# Side-chain swaps in a minibinder for a Buchnera esterase

The target is pimeloyl-[acyl-carrier protein] methyl ester esterase from Buchnera aphidicola.

Target sequence: MFYFKKKWPGIQKKQIKSFYLKLKKNYYQTIDNFLKLQNLYSHNINKELEILKKLLFSQSYPNLKTLKDSLKILFLTDLRNDIISLKIPFLRIYGSLDSLIPCETIKILDQIWPQTCSIILNQAAHTPFISHKKEFCLILSNFIRNIKK

Starting binder: QYRFHIVDVDEAAKKGKKSFSDIVKDALKKAKKEAKKSGDEKAKPILFISLDPFNSLLLRAAAKEIEEELRKLL

Predicted structure:
């Protein structure tokens, strides 16, 4: 997931700072709210949230300072020219129900990065590699087979 | 032969300012080293990247299942 600073729908610097402050105050509640937002339009939100929480909280608790630095780098970087310079096969996979990445954003990114492939996985939200694992892997396998060599 | 690699965006960010293309290039370099060390230099790397650090954690948690499913299809 990524956003651009000009005329793009997306996350602003104020939202990043607010998210970081909420993480410092109450890590688990902030993650729970973030997962709910990511899956807001999912047809099976309660089941998906349970799976995601179990997986995420079974992982090592990330250092909050490292998270802050990661978020700053990702949102301060101009990705447009950076991604254009990559000369490798590049596949972007999105969920059609992802509340963080609306379809309009995907269309704009298709225009900016015409050298990449994009696929919208129907009925998936922000984590299609978990909720729609078989369909996700089918898309990947088809992309890989279509790469020469 | 394919080798699957999940790019740790958090780990890459620890070292300071890196562009996305730098992260990808570093990950490809690391993948080549690992393939050579395992005697599998002909394996083509497949990089899984999420810019969301929590999705990166979820990718690592699901990596084994994704790799198993992909190997069935490839």
């Amino acid at each position: 997931m990524f956003y651009f600073k000009k005329k793009w729908p997306g996350i602003q610097k104020k939202q990043i700072k607010s998210f970081y402050l909420k993480l410092k105050k109450n890590y688990y509640q902030t993650i729970d709210n973030f997962l709910k937002l990511q899956n807001l339009y999912s047809h099976n939100i309660n089941k998906e949230l349970e799976i995601l929480k179990k997986l995420l909280f079974s992982q090592s608790y990330p250092n909050l300072k490292t998270l802050k630095d990661s978020l700053k780098i990702l949102f301060l970087t101009d990705l447009r020219n950076d991604i254009i310079s990559l000369k490798i096969p590049f596949l972007r996979i999105y969920g059609s129900l992802d509340s963080l990445i609306p379809c309009e954003t995907i269309k704009i990114l298709d225009q900016i990065w015409p050298q990449t492939c994009s696929i919208i996985l129907n009925q998936a939200a922000h984590t299609p590699f978990i909720s729609h694992k078989k369909e996700f892997c089918l898309i990947l396998s088809n992309f890989i087979r279509n790469i020469k060599k | 032969q394919y080798r699957f690699h999940i790019v740790d965006v958090d780990e890459a960010a620890k070292k300071g300012k890196k562009s996305f293309s730098d992260i990808v290039k570093d990950a490809l370099k690391k993948a080549k080293k690992e393939a050579k060390k395992s005697g599998d230099e002909k394996a083509k790397p497949i990089l899984f990247i999420s810019l969301d650090p929590f999705n990166s954690l979820l990718l690592r948690a699901a990596a084994k299942e994704i790799e198993e499913e992909l190997r069935k299809l490839l």

Every structure and binding outcome here is predicted by computation rather than measured.

## Candidate 1

The swaps are p.Val9Phe, p.Ser19Ala and p.Phe54Met. Binder Val9 grazes target Ser70, Ser19 hydrogen-bonds to target Asp82, and Phe54, on helix 3, occupies a hydrophobic pocket including target Phe19, Ile31, Phe34 and Leu56.

The set is predicted to be neutral, so the starting design remains the current lead. Ala19 loses the hydrogen bond, while Met54 retains those pocket contacts, suggesting that a flexible hydrophobe can replace the ring.

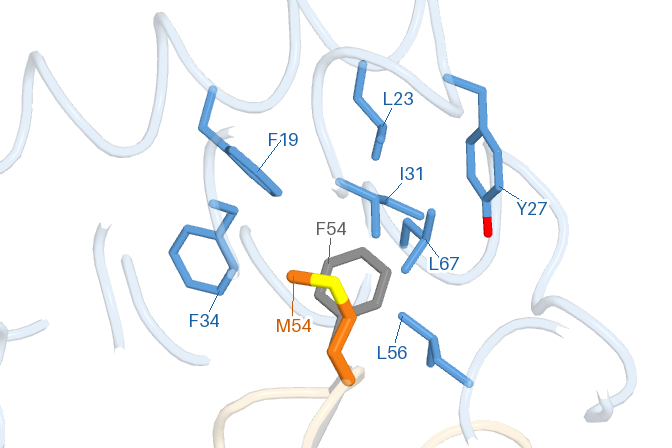
The p.Phe54Met swap (old side chain gray, new orange) among target residues (blue) including Phe19, Ile31 and Phe34. Each close-up shows one of several predicted models, with close polar atoms joined by dashes; the text follows the consensus of the predictions, so the two can differ.

## Candidate 2

In a binder loop, p.Leu51Val shortens a side chain touching target Met1, Leu74 and Leu79.

Predicted affinity is essentially unchanged. Valine keeps only target Leu74, so a small nonpolar contact may suffice.

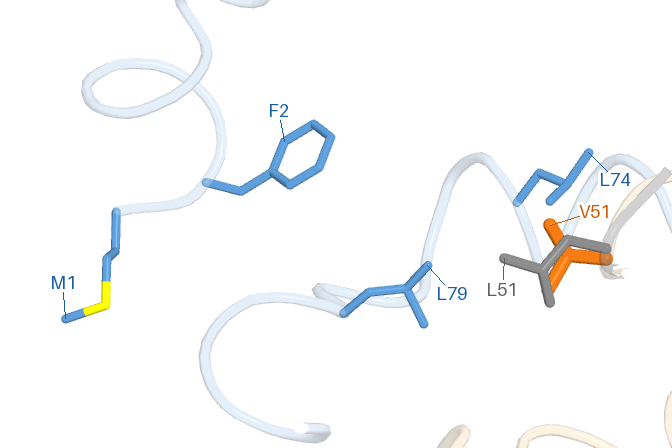
The p.Leu51Val swap beside target Met1, Leu74 and Leu79.

## Candidate 3

This candidate combines p.Lys30Glu, p.Asp40Ala and p.Leu59Phe. Of the original residues, only Leu59, on helix 3, steadily contacts the target, at Phe129.

It scores level with the current lead. Phe59 also reaches target Phe136, but losses elsewhere may offset the added aromatic contact.

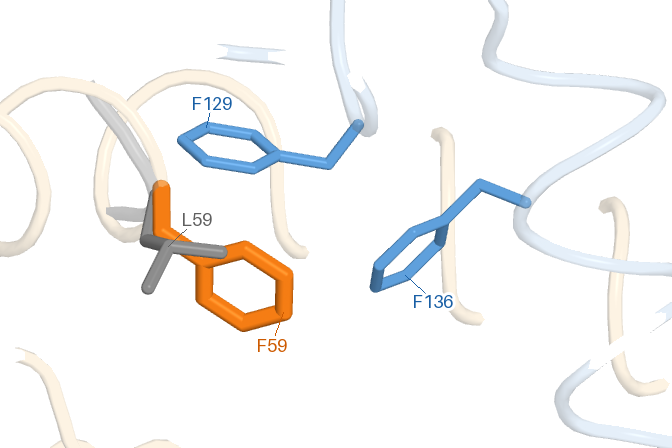
The p.Leu59Phe swap with target Phe129 and Phe136.

## Candidate 4

On helix 2, p.Phe20Leu replaces a ring lying against target Leu79, Ile83, Leu86 and Phe90.

The swap is predicted to be neutral. Leucine keeps target Ile83 and the backbone hydrogen bond to target Asp82, so the ring's wider reach appears dispensable.

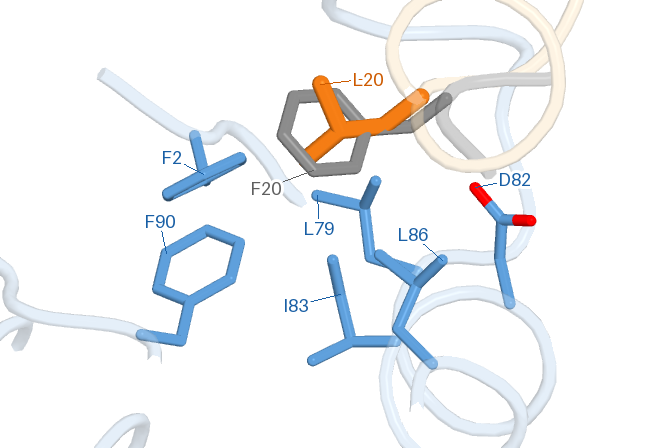
The p.Phe20Leu swap near target Leu79, Asp82 and Ile83.

## Candidate 5

Here p.Phe20Ala joins p.Leu58Phe and p.Glu69Asp. Phe20 covers the patch around target Ile83. On helix 3, Leu58 nestles among target Leu52, Leu55, Leu56, Phe129 and Ile130, and Glu69 touches target Cys137.

Predicted affinity holds steady. Ala20 retains only target Leu79, Phe58 adds target Leu35 and Thr127, and Asp69 keeps its neighbor. The changes may be individually harmless or may cancel out.

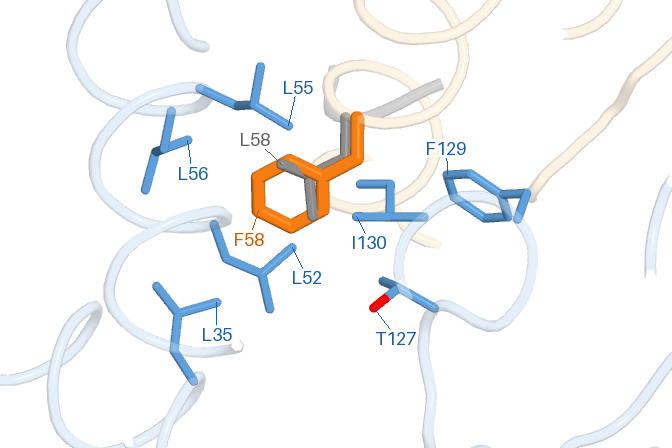
The p.Leu58Phe swap among target Leu35, Leu55, Phe129 and Ile130.

## Candidate 6

The swaps are p.Leu51His, p.Ala61Phe and p.Glu65Gly. Leu51 lies by target Leu74 and Leu79. Along helix 3, Ala61 touches target Leu55 and Glu65 forms a salt bridge with target Lys133.

This candidate scores below the current lead, and the binder shifts position. His51 moves to target Tyr3, Phe4 and Lys5, Phe61 finds no stable partner, and the salt bridge disappears. Any of these could contribute, as could glycine's tendency to loosen helices.

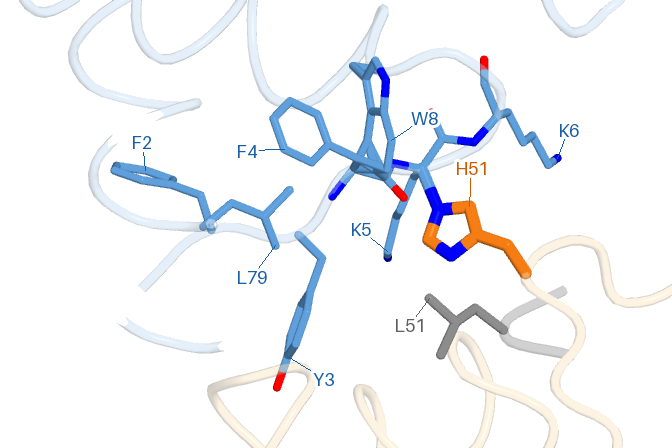
The p.Leu51His swap with target Tyr3, Phe4, Lys5 and Leu79.

## Candidate 7

Next come p.Ala61Leu, p.Glu69Lys and p.Leu74Gly. Ala61 meets target Leu55, Glu69 meets target Cys137, and the terminal Leu74 rests on target Ser141 and Ile144.

Predicted affinity decreases. Leu61 adds target Gln59 and Lys69 keeps target Cys137, but Gly74 loses contact. The missing terminal side chain or a positive charge near target Lys133 and Lys134 could be responsible.

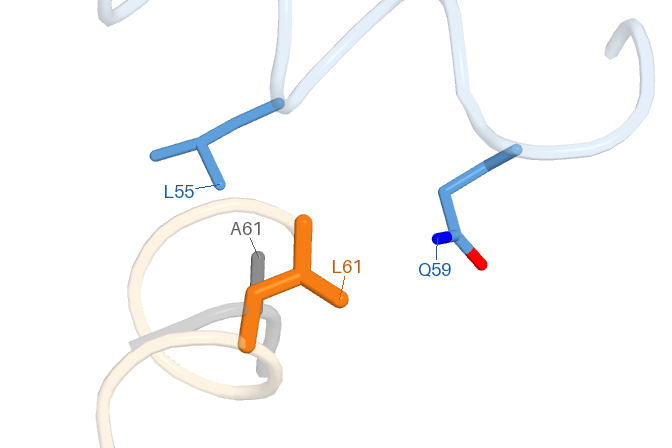
The p.Ala61Leu swap beside target Leu55 and Gln59.

## Candidate 8

At the end of helix 3, p.Leu73Arg changes a residue touching target Cys137, Leu138 and Ser141.

The score hardly moves. Arginine preserves these contacts, probably because its long aliphatic stem can stand in for leucine.

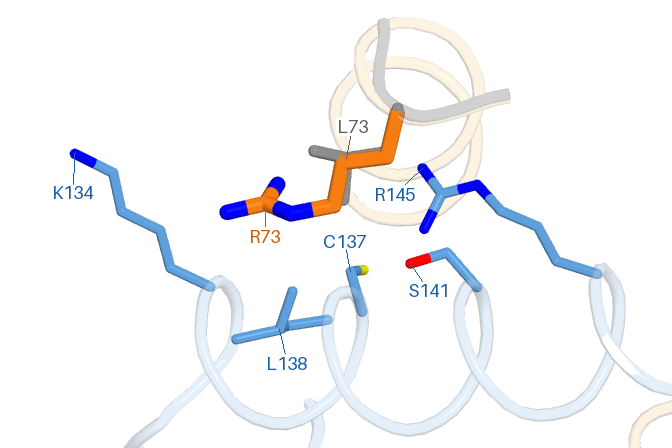
The p.Leu73Arg swap along target Cys137, Leu138 and Ser141.

## Candidate 9

This candidate carries p.Phe20Trp, p.Leu51Ile and p.Leu74Ile. The original residues lie against the target's Ile83 patch, its Leu74 and Leu79, and its Ser141 and Ile144, respectively.

The combination is predicted to be neutral. Trp20 trades target Leu86 and Phe90 for Thr77, and both isoleucines make sparser contact. These sites seem tolerant of differently shaped hydrophobes.

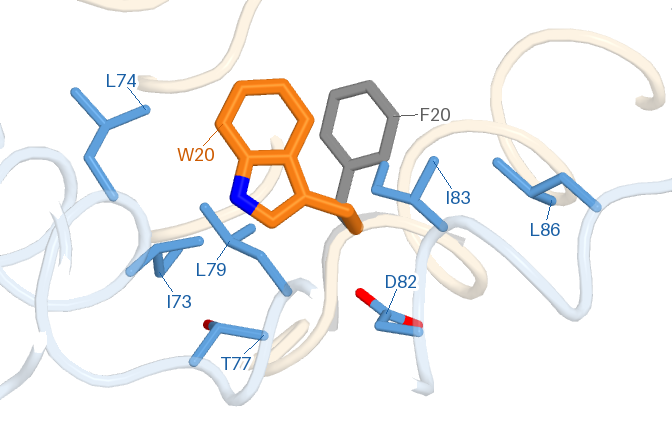
The p.Phe20Trp swap near target Thr77, Leu79 and Ile83.

## Candidate 10

On helix 3, p.Leu57Lys replaces a side chain touching target Leu56 and Gln59.

Predicted affinity increases, and this becomes the current lead. Lys57 still touches target Leu56, and its backbone hydrogen-bonds to target Gln59. Binder Lys18 also gains a backbone bond to target Thr77. Lysine may suit this partly polar spot, though the contacts do not establish why.

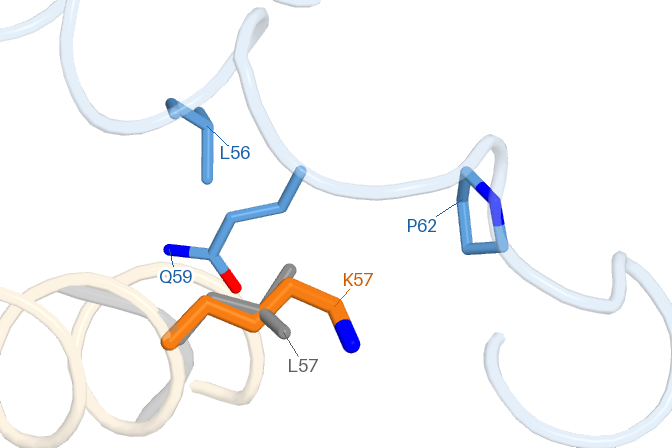
The p.Leu57Lys swap with target Leu56, Gln59 and Pro62.

## Candidate 11

The swaps are p.Ser21Phe, p.Ile46Met and p.Leu70Tyr. Ser21, on helix 2, hydrogen-bonds to target Asp82 and touches target Leu86. Ile46, on strand 2, meets target Ile144, and Leu70, on helix 3, meets target Cys137 and Leu140.

The set is predicted to be beneficial and joins Lys57 in the current lead. Phe21 gives up the side-chain hydrogen bond but spreads across target Asp82, Ser85 and Leu86. Met46 keeps its partner, Tyr70 adds target Ser141, and binder Phe48 and Ile66 reach target Phe136. Broader surface burial is a plausible cause, but no swap is isolated.

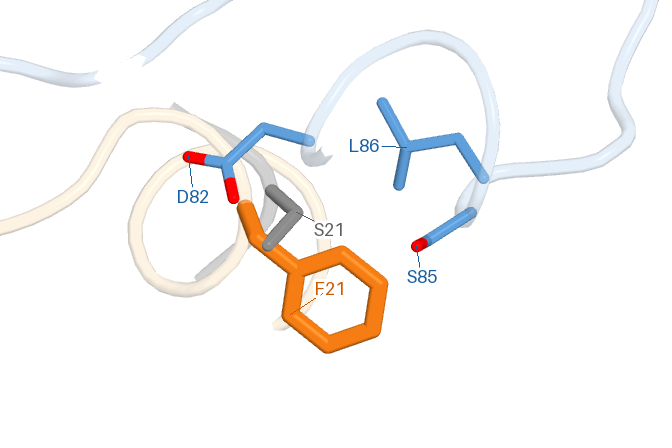
The p.Ser21Phe swap against target Asp82, Ser85 and Leu86.

## Candidate 12

Now p.Tyr2Pro, p.Phe21Met and p.Phe54Ala are combined. Tyr2, on strand 1, touches target Ile144, Phe21 covers target Asp82 through Leu86, and Phe54 fills the pocket around target Phe34.

The candidate scores far below the current lead. Pro2 keeps its contact, Met21 loses target Ser85 and the backbone bond to target Asp82, and Ala54 only brushes target Leu56. Since methionine is tolerated at binder position 54, an emptied pocket is a likely cause, though the other swaps may contribute.

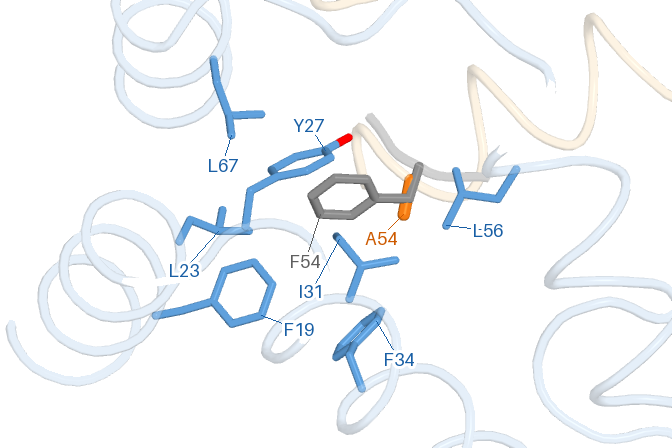
The p.Phe54Ala swap among target Phe19, Ile31, Phe34 and Leu56.

## Candidate 13

On helix 1, p.Ala13Lys lengthens a side chain sitting against target Asp69 and Ser70.

The swap is predicted to be deleterious. Lysine leaves both for target Ile73, which binder Ile23 no longer touches. Despite the nearby negative charge, no salt bridge forms, and the site may be too tight for a long side chain.

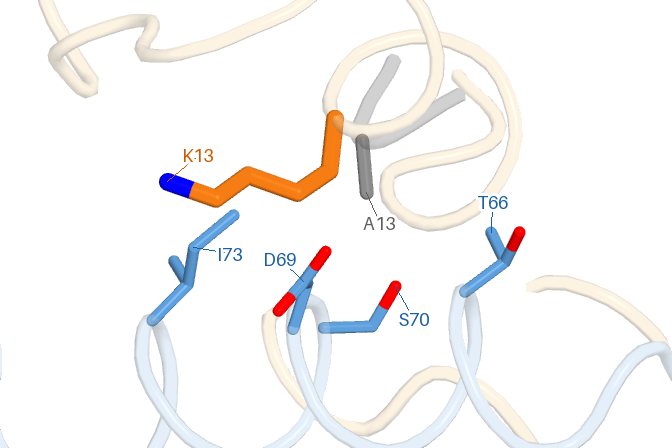
The p.Ala13Lys swap near target Asp69, Ser70 and Ile73.

## Candidate 14

Here p.Ala13Lys comes with p.Asp10Ser and p.Met46Ile. On helix 1, Ala13 sits by target Asp69, while Asp10 touches target Thr66 and hydrogen-bonds to target Ser70. Met46 contacts target Ile144.

Predicted affinity decreases. Ser10 loses the hydrogen bond, Lys13 again meets target Ile73, and Ile46 keeps its partner. Lys13 is unfavorable alone, so the other swaps' effects remain unclear.

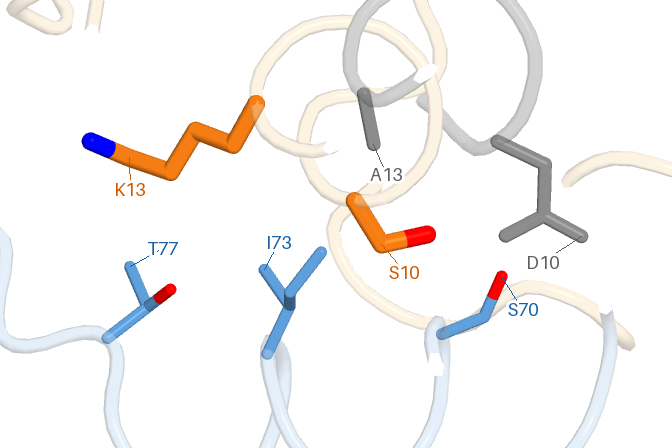
The p.Ala13Lys and p.Asp10Ser swaps, with the old binder laid onto the new pose, near target Ser70, Ile73 and Thr77.

## Candidate 15

The loop swap p.Leu51Gln replaces a side chain that, in the current lead, touches target Leu79.

It scores below the current lead. Glutamine only skims target Leu74, Phe75, Tyr94 and Ile101. With valine and isoleucine tolerated, and histidine part of an unfavorable set, this site probably prefers nonpolar residues.

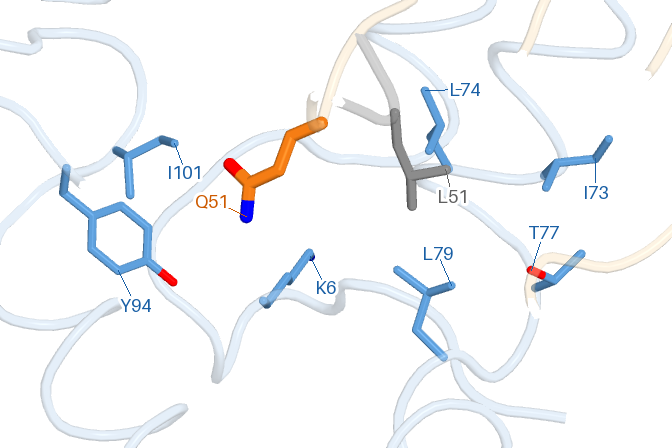
The p.Leu51Gln swap among target Leu74, Leu79, Tyr94 and Ile101.

## Candidate 16

This candidate pairs p.Asp40Leu with the reversions p.Met46Ile and p.Tyr70Leu. Asp40 has no lasting target contact, Met46 touches target Ile144, and Tyr70 spans target Cys137, Leu140 and Ser141.

The set is predicted to be deleterious. Leu40 stays off the target, Leu70 loses target Ser141, and binder Phe48 and Ile66 leave target Phe136. This suggests that Met46, Tyr70 or both help, although Leu40 could carry its own cost.

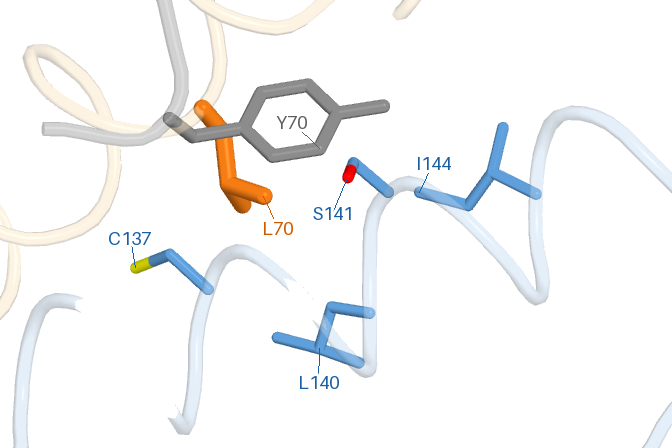
The p.Tyr70Leu swap beside target Cys137, Leu140 and Ser141.

## Candidate 17

In the loop before helix 3, p.Asp52Glu extends a side chain that hydrogen-bonds to target Gln38 and His126.

Predicted affinity decreases sharply. Glutamate touches target His126 but makes neither bond, and binder Pro53 loses target Leu67 and Ser70. The charge is unchanged, so the extra methylene probably spoils a precise geometry.

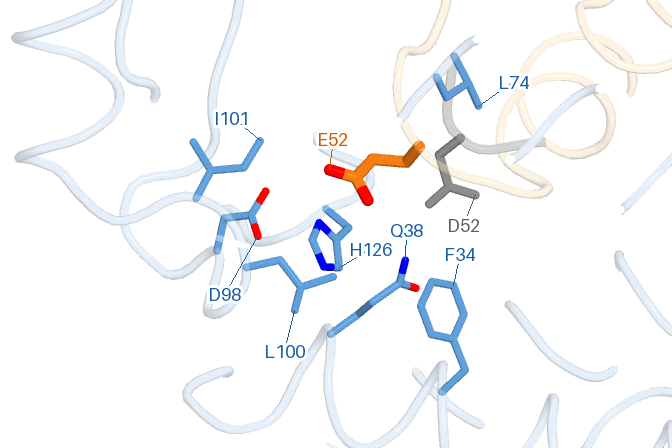
The p.Asp52Glu swap near target Phe34, Gln38 and His126.

## What the target wants

Candidate 11 is the best design, carrying p.Ser21Phe, p.Ile46Met, p.Leu57Lys and p.Leu70Tyr. It scores far above the starting binder, and its interface is confidently predicted.

Final binder: QYRFHIVDVDEAAKKGKKSFFDIVKDALKKAKKEAKKSGDEKAKPMLFISLDPFNSKLLRAAAKEIEEEYRKLL

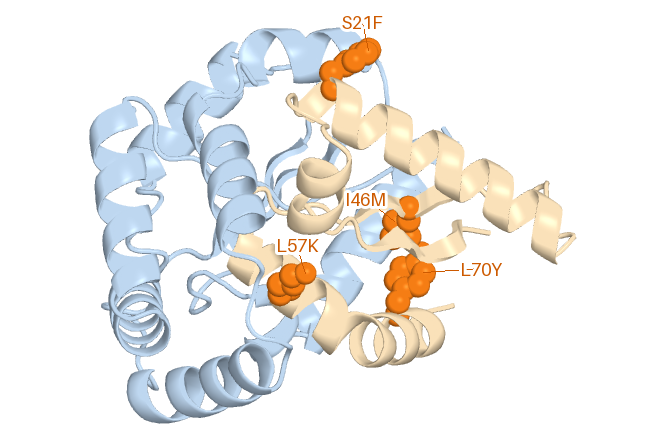
The final complex, with the target pale blue, the binder pale orange and side chains that differ from the start as orange spheres.

The predictions favor a precise anchor around the start of binder helix 3: Asp52 bonding to target Gln38 and His126, with a sizable hydrophobe at binder position 54 filling the pocket around target Phe34. Nearby, they favor a nonpolar residue at binder position 51, lysine at 57, and leucine or phenylalanine at 58 and 59 against target Phe129.

Farther out, they favor Phe21, Met46 and Tyr70 as a set, covering target Leu86 and the helix bearing target Cys137 and Ile144. The better-scoring designs also keep binder Ala13 small and retain binder Glu65 opposite target Lys133. Binder positions 20 and 73 accept varied side chains.

The predictions argue against lengthening binder Asp52, or placing lysine at 13 or glutamine at 51. Less directly, because the evidence comes from combined swaps, they discourage alanine at binder position 54 and glycine at 65 or 74.